Interviewer: The target is the response regulator PleD: MTIPKKILITDDDPINRKLVESLLKPNGYDIRSVESGQAALDAVDFDPPDLILLDLMMPGMDGFEVVRRLKADAATGRIPIVMLTALDDDGSRARLTSAGISVILTKPLDRWALQGCINQLLGGCHGIE

The starting minibinder is: PSDEELLKMLSDELAKLIDRLDELNEEESAKARRMIDIILFPIRIVMRRYIAARRRVRRRANQ

The two are predicted to dock like this:
């Protein structure tokens, strides 16, 4: 394994960012974290990740707007996005599905669900070792 | 202590256990993995309460 997969974590809550980073640390990913939707867009332009973990509800630019912008650009639209949400209502899920997001995890996160969905989307065996 | 403070304390303990996994023999590693699962339980309970409180604040910020 020469280059670890890059994961961009976007969440304005430092507590949730630290928890997600800790849960994924054993898997050996190259983890980067940002605190806002705009910072996520800038990070993707600068150094495209292999997968994005994206909080839905952030001040200013929320996760819906981040998804819209990423999907509108062919260069970034194919990056897998996993939404992290405290919302479990039909309206939010419908908006995400219409925007092309099929992977949604509900907070508080289950480590098995988080690690499993990332491994499946990236097709790797990271973290086995 | 506030929920935020509890979560910081619990998250620090979780991170310490995870960081030690590489250093531990088989028996100690199994115990550490059990402790990680034990710590994740209260984290999820407090995190749910913490998230609910932050959602009230975030509804205003999302306008």
């Amino acid at each position: 394994m020469t280059i670890p997969k890059k994961i961009l974590i976007t969440d304005d809550d430092p507590i949730n960012r630290k928890l997600v980073e800790s849960l994924l640390k054993p898997n050996g990913y190259d983890i980067r974290s940002v605190e806002s939707g705009q910072a996520a867009l800038d990070a993707v332009d600068f150094d495209p990740p292999d997968l994005i973990l994206l909080d839905l509800m952030m001040p200013g630019m929320d996760g819906f707007e981040v998804v819209r912008r990423l999907k509108a650009d062919a260069a970034t639209g194919r990056i897998p996005i996993v939404m992290l949400t405290a919302l479990d209502d039909d309206g939010s899920r419908a908006r995400l599905t219409s925007a092309g997001i099929s992977v949604i995890l509900t907070k508080p996160l289950d480590r098995w669900a988080l690690q499993g969905c990332i491994n499946q989307l990236l097709g790797g065996c990271h973290g086995i070792e | 202590p506030s929920d935020e403070e509890l979560l910081k304390m619990l998250s620090d303990e979780l991170a310490k256990l995870i960081d030690r996994l590489d250093e531990l023999n088989e028996e100690e590693s199994a115990k550490a993995r059990r402790m990680i699962d034990i710590i994740l339980f209260p984290i999820r309970i407090v995190m749910r309460r913490y998230i609910a409180a932050r959602r009230r604040v975030r509804r205003r910020a999302n306008q």

Designer: Every structure and effect here is predicted, and none comes from measurement.

Interviewer: What does A15S+N25V+R58K do to the binder?

Designer: Ala15 grazes target Ser22, and Asn25 has no steady partner. Arg58 pairs with target Asp12 and Asp55 and hydrogen-bonds to the Met57 backbone, but lies near positive Lys107. Predicted affinity rises sharply, making this mutant the incumbent, the design later mutations build on. In a shifted pose, Ser15 brushes target Ile15 and Lys18, Val25 rests against target Lys25 and Pro26, and Lys58 keeps the Asp12 salt bridge. Added packing and less repulsion may both help.

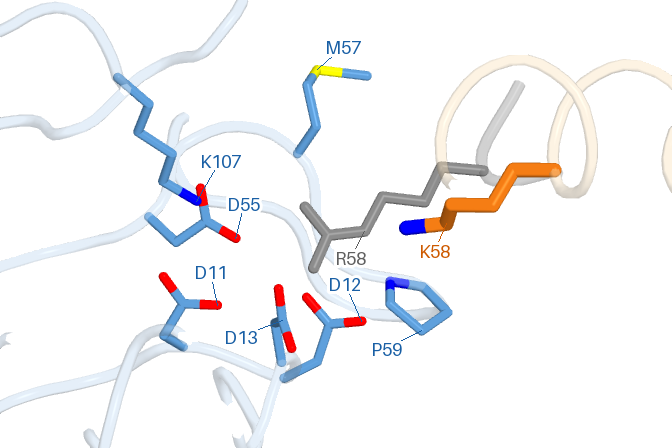
R58K near target Asp12, Asp55 and Lys107, with the old side chain gray, the new orange and target residues blue. Each close-up shows one of several predicted models, with close polar atoms joined by dashes; the text goes by what most predictions agree on, which may be fewer bonds.

Interviewer: And I18D+I43M+R44L?

Designer: Both isoleucines touch target Leu19, Ile18 also meets target Lys18, and Arg44 skims target Pro108 and Leu109. The mutant is predicted to bind far worse. No reliable pose emerges, though burying aspartate against leucine is plausibly costly.

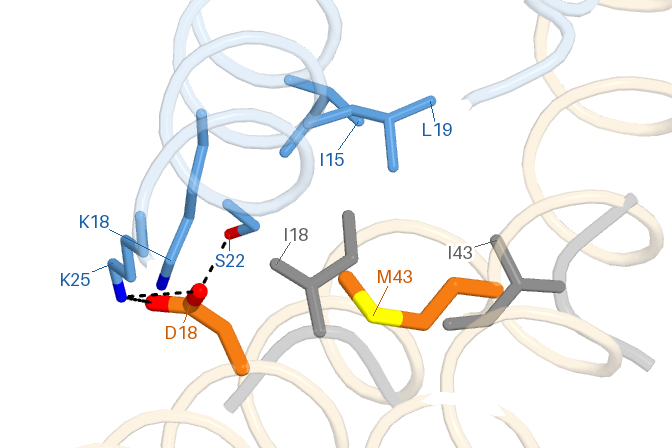
I18D and I43M near target Lys18 and Leu19.

Interviewer: What about L17M+V25Q+Y50K?

Designer: Leu17 lacks a steady contact, Val25 covers target Lys25 and Pro26, and Tyr50 hydrogen-bonds to target Asp13 while leaning on Ile15. Predicted affinity falls steeply. The placement is uncertain, but losing the tyrosine ring may matter.

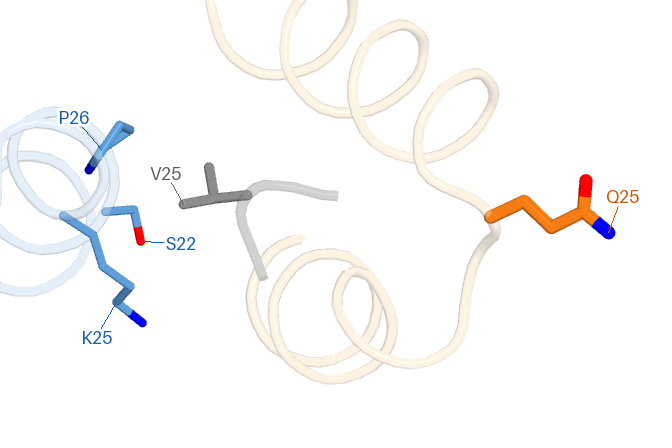
V25Q, overlaid on the incumbent's pose, near target Lys25 and Pro26.

Interviewer: How does S11L+L21T+L40V fare?

Designer: Ser11 grazes target Ile15, Leu21 touches target Ser22, and Leu40 meets target Arg111. It is predicted to bind much worse. The pose moves: Leu11 reaches target Lys18 and Leu19, which binder Ile18 loses, while Thr21 and Val40 hold nothing steadily, perhaps being too short.

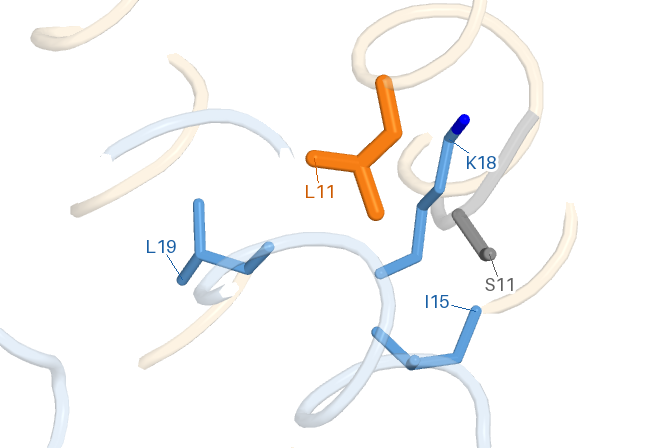
S11L near target Ile15, Lys18 and Leu19, with the old binder overlaid on the new pose.

Interviewer: And R44F+Y50V+I51Q, all in the second helix?

Designer: Arg44 skims target Pro108, Tyr50 holds target Asp13 and Ile15, and Ile51 lies against the target's Lys107 and Pro108 loop. Predicted affinity falls a long way, with no dependable pose. Losing a ring and making a nonpolar contact polar could both contribute.

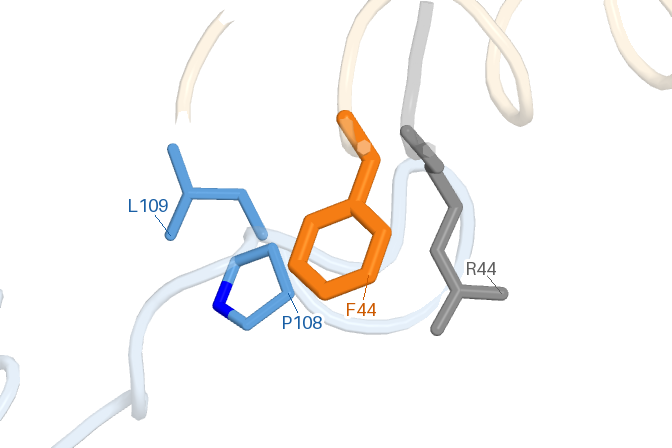
R44F beside target Pro108 and Leu109.

Interviewer: What happens with S11L+V25W+Y50W?

Designer: Ser11 and Tyr50 border target Ile15, and Val25 sits on target Lys25 and Pro26. This mutant is predicted to bind far worse. It cannot be placed confidently; the larger side chains may crowd the interface.

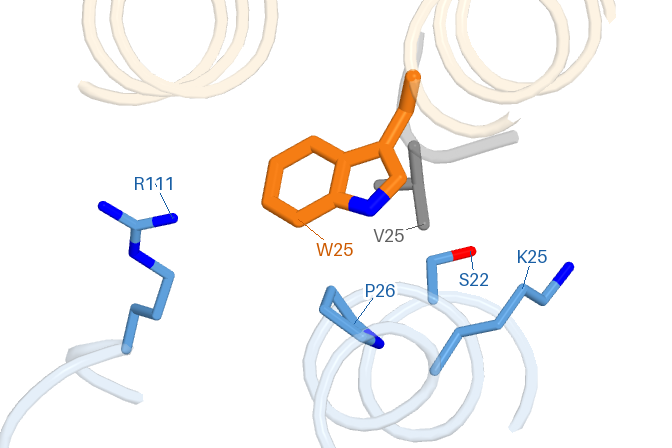
V25W, overlaid on the incumbent's pose, near target Ser22, Lys25 and Pro26.

Interviewer: And L14Y+S15Y+V25M, in the first helix?

Designer: Leu14 and, lightly, Ser15 touch target Ile15, while Val25 meets target Lys25 and Pro26. Predicted affinity falls. Both tyrosines contact target Ile15, Tyr14 hydrogen-bonds to the target backbone, and Met25 reaches target Leu23 and Pro26. However, binder Leu21 and Ile43 lose their packing, which may outweigh those gains.

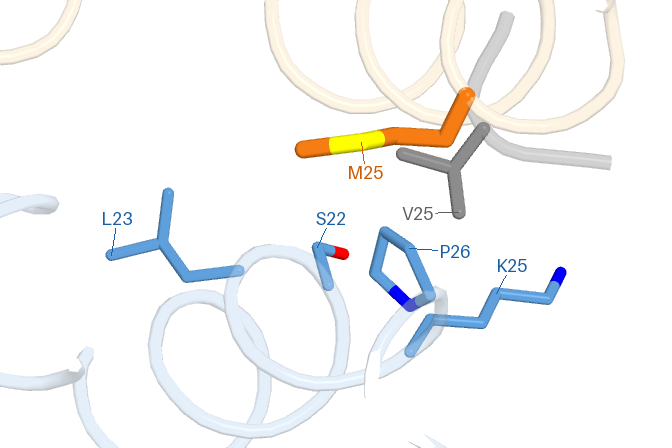
V25M near target Leu23, Lys25 and Pro26.

Interviewer: What of L14F+Y50R+R54K?

Designer: Leu14 touches target Ile15, Tyr50 bonds to target Asp13, and Arg54 bridges target Asp12 and Asp13. Predicted affinity falls heavily, leaving no trustworthy pose. Positive charge alone may not satisfy this acidic loop.

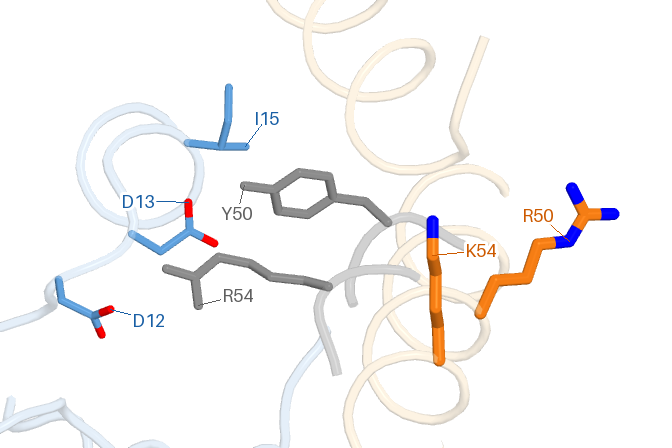
Y50R and R54K, overlaid on the incumbent's pose, near target Asp12, Asp13 and Ile15.

Interviewer: And M47A+I51L+R54P?

Designer: Met47 contacts target Leu19, Ile51 target Lys107 and Pro108, and Arg54 the acidic loop. The mutant is predicted to bind much worse. Its pose is unresolved, but alanine probably sacrifices packing, and proline removes a charge and may distort the helix.

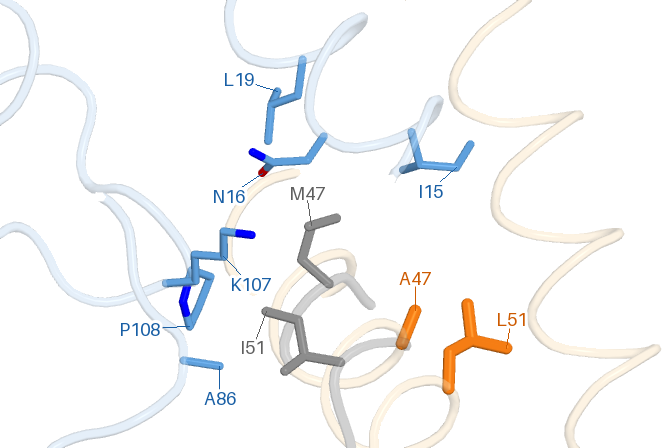
M47A and I51L, overlaid on the incumbent's pose, near target Leu19, Lys107 and Pro108.

Interviewer: How about D22N+V25Q+Y50H?

Designer: Asp22 bonds to target Ser22 and Lys25, Val25 covers target Pro26, and Tyr50 spans target Asp13 and Ile15. Predicted affinity falls sharply. In a shifted pose, Asn22 loses the salt bridge, Gln25 disengages, and His50 keeps target Asp13 but not Ile15. Lost charge pairing and packing may share the blame.

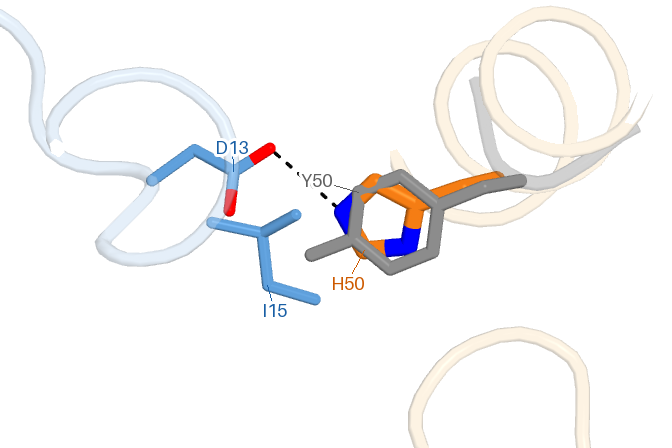
Y50H beside target Asp13 and Ile15.

Interviewer: And I18M+D22S+I51Q?

Designer: Ile18 touches target Lys18 and Leu19, Asp22 pairs with target Lys25, and Ile51 meets target Lys107 and Pro108. It is predicted to bind far worse. Met18 keeps both partners, but Ser22 cannot form the salt bridge and Gln51 loses Pro108, making those two the likelier causes.

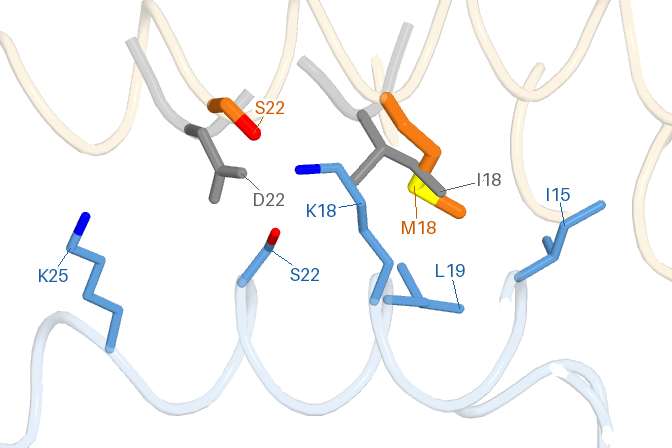
I18M and D22S near target Lys18, Leu19, Ser22 and Lys25.

Interviewer: What does S15W+L21Q+D22Y do?

Designer: Ser15 brushes target Ile15 and Lys18, Leu21 touches target Ser22, and Asp22 pairs with target Lys25. Predicted affinity falls. Trp15 and Tyr22 spread along the target helix around Lys18, and Gln21 hydrogen-bonds to target Ser22. Apparently this does not repay the salt bridges lost from binder Asp19 and Asp22.

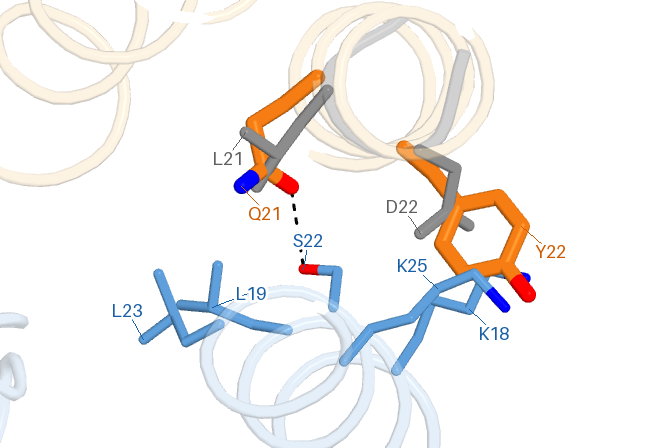
D22Y and L21Q near target Lys18, Ser22 and Lys25.

Interviewer: And S15A+Y50R+K58R?

Designer: Ser15 grazes target Ile15, Tyr50 holds target Asp13 and Ile15, and Lys58 pairs with target Asp12. Predicted affinity falls greatly, without a credible pose. Two mutations restore starting residues, so the tyrosine's loss is a suspect but is not isolated.

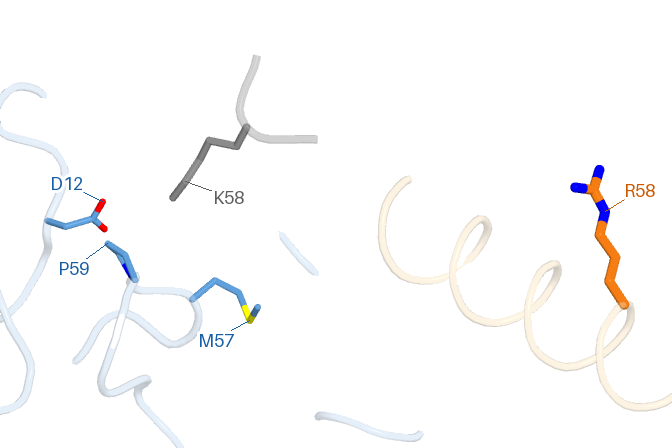
K58R, overlaid on the incumbent's pose, near target Asp12, Met57 and Pro59.

Interviewer: What about L21F+D37E+M47W?

Designer: Leu21 touches target Ser22, Asp37 pairs with target Arg111, and Met47 meets target Leu19. Predicted affinity is about unchanged, so the incumbent stays. Phe21 adds target Leu23, Glu37 adds a hydrogen bond to target Trp112, and Trp47 bonds to target Asn16 while nestling between Leu19 and the Pro108 loop. Contacts lost by binder Asp19, Glu26 and Ile43 may cancel the gains.

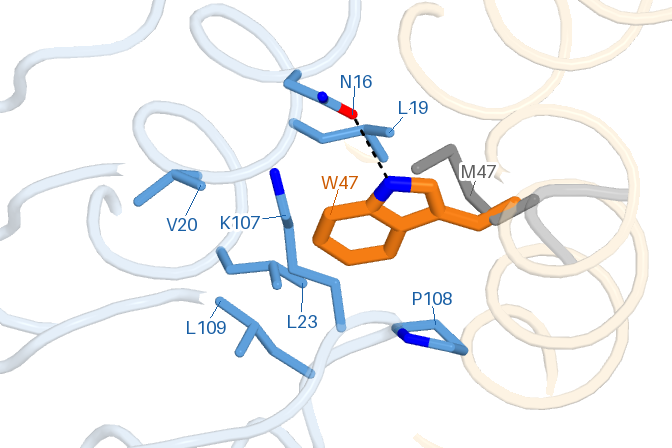
M47W among target Asn16, Leu19, Leu23 and Pro108.

Interviewer: And L40H+R54M+K58E?

Designer: Leu40 lies against target Arg111, while Arg54 and Lys58 pair with the target's acidic loop. The mutant is predicted to bind worse. His40 gains target Leu23 and backbone hydrogen bonds, but Met54 only skims target Asp13 and Glu58 has no steady partner. Losing positive charge there probably dominates.

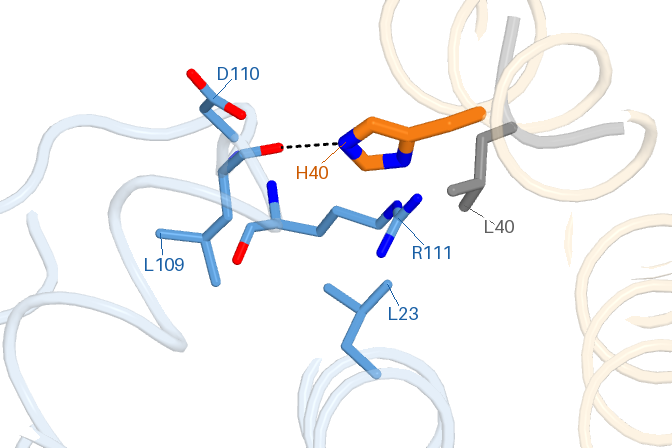
L40H near target Leu23, Leu109 and Arg111.

Interviewer: How does E4P+L21Y+R49V fare?

Designer: Glu4 and Arg49 have no steady target contact, and Leu21 touches target Ser22. Predicted affinity rises, and this becomes the incumbent. Tyr21 covers target Ser22 and Leu23, and binder Arg44 gains a salt bridge to target Asp110, though Val25 loses target Lys25. The ring may help, but Phe21 makes the same contacts in a mutant with no net gain. Pro4 and Val49 stay off the interface, so contacts cannot explain any part they play.

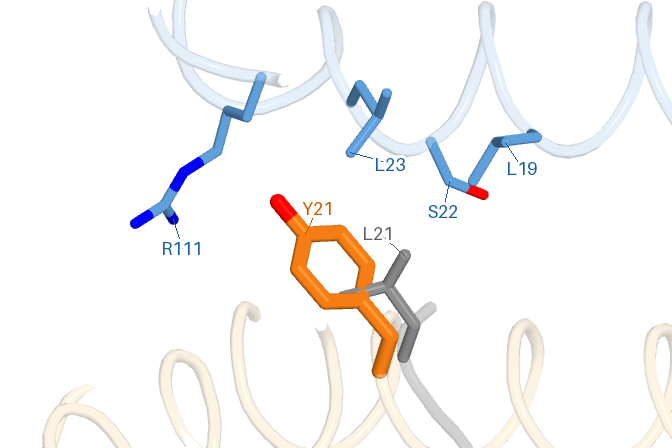
L21Y near target Leu19, Ser22 and Leu23.

Interviewer: Which design is best overall?

Designer: The one carrying A15S+N25V+R58K and E4P+L21Y+R49V, predicted to bind far better than the start: PSDPELLKMLSDELSKLIDRYDELVEEESAKARRMIDIILFPIRIVMRVYIAARRRVKRRANQ

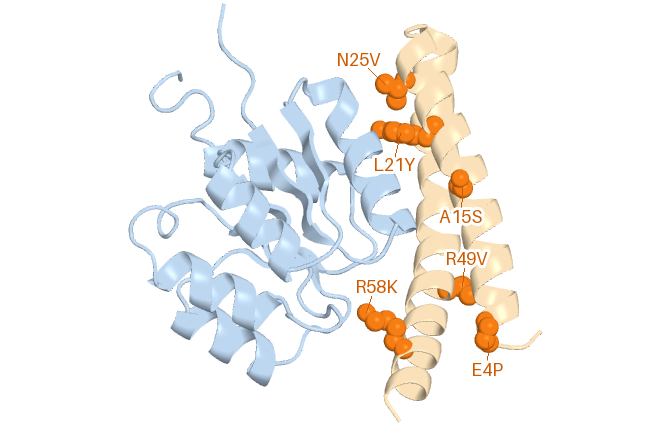
The final complex, with the target pale blue, the binder pale orange and side chains changed from the start as orange spheres.

Interviewer: What does this target want from a binder?

Designer: Mutations come in groups, so individual roles are inferred. The predictions favor matched charges: binder Arg54 and Lys58 at the target's Asp12 and Asp13 loop, and binder Asp19, Asp22, Asp37 and Arg44 opposite target Lys18, Lys25, Arg111 and Asp110, respectively.

They also favor nonpolar side chains at binder positions 14, 18, 43 and 47 over target Ile15 and Leu19, with Val25 on target Pro26 and Ile51 on target Pro108. An aromatic ring fits at binder position 21. Binder Tyr50 combines a hydrogen bond with packing, and every mutant replacing it is predicted to bind far worse.

The predictions argue against removing salt bridges, making packing residues polar, or adding bulk that wins new contacts at the expense of existing ones.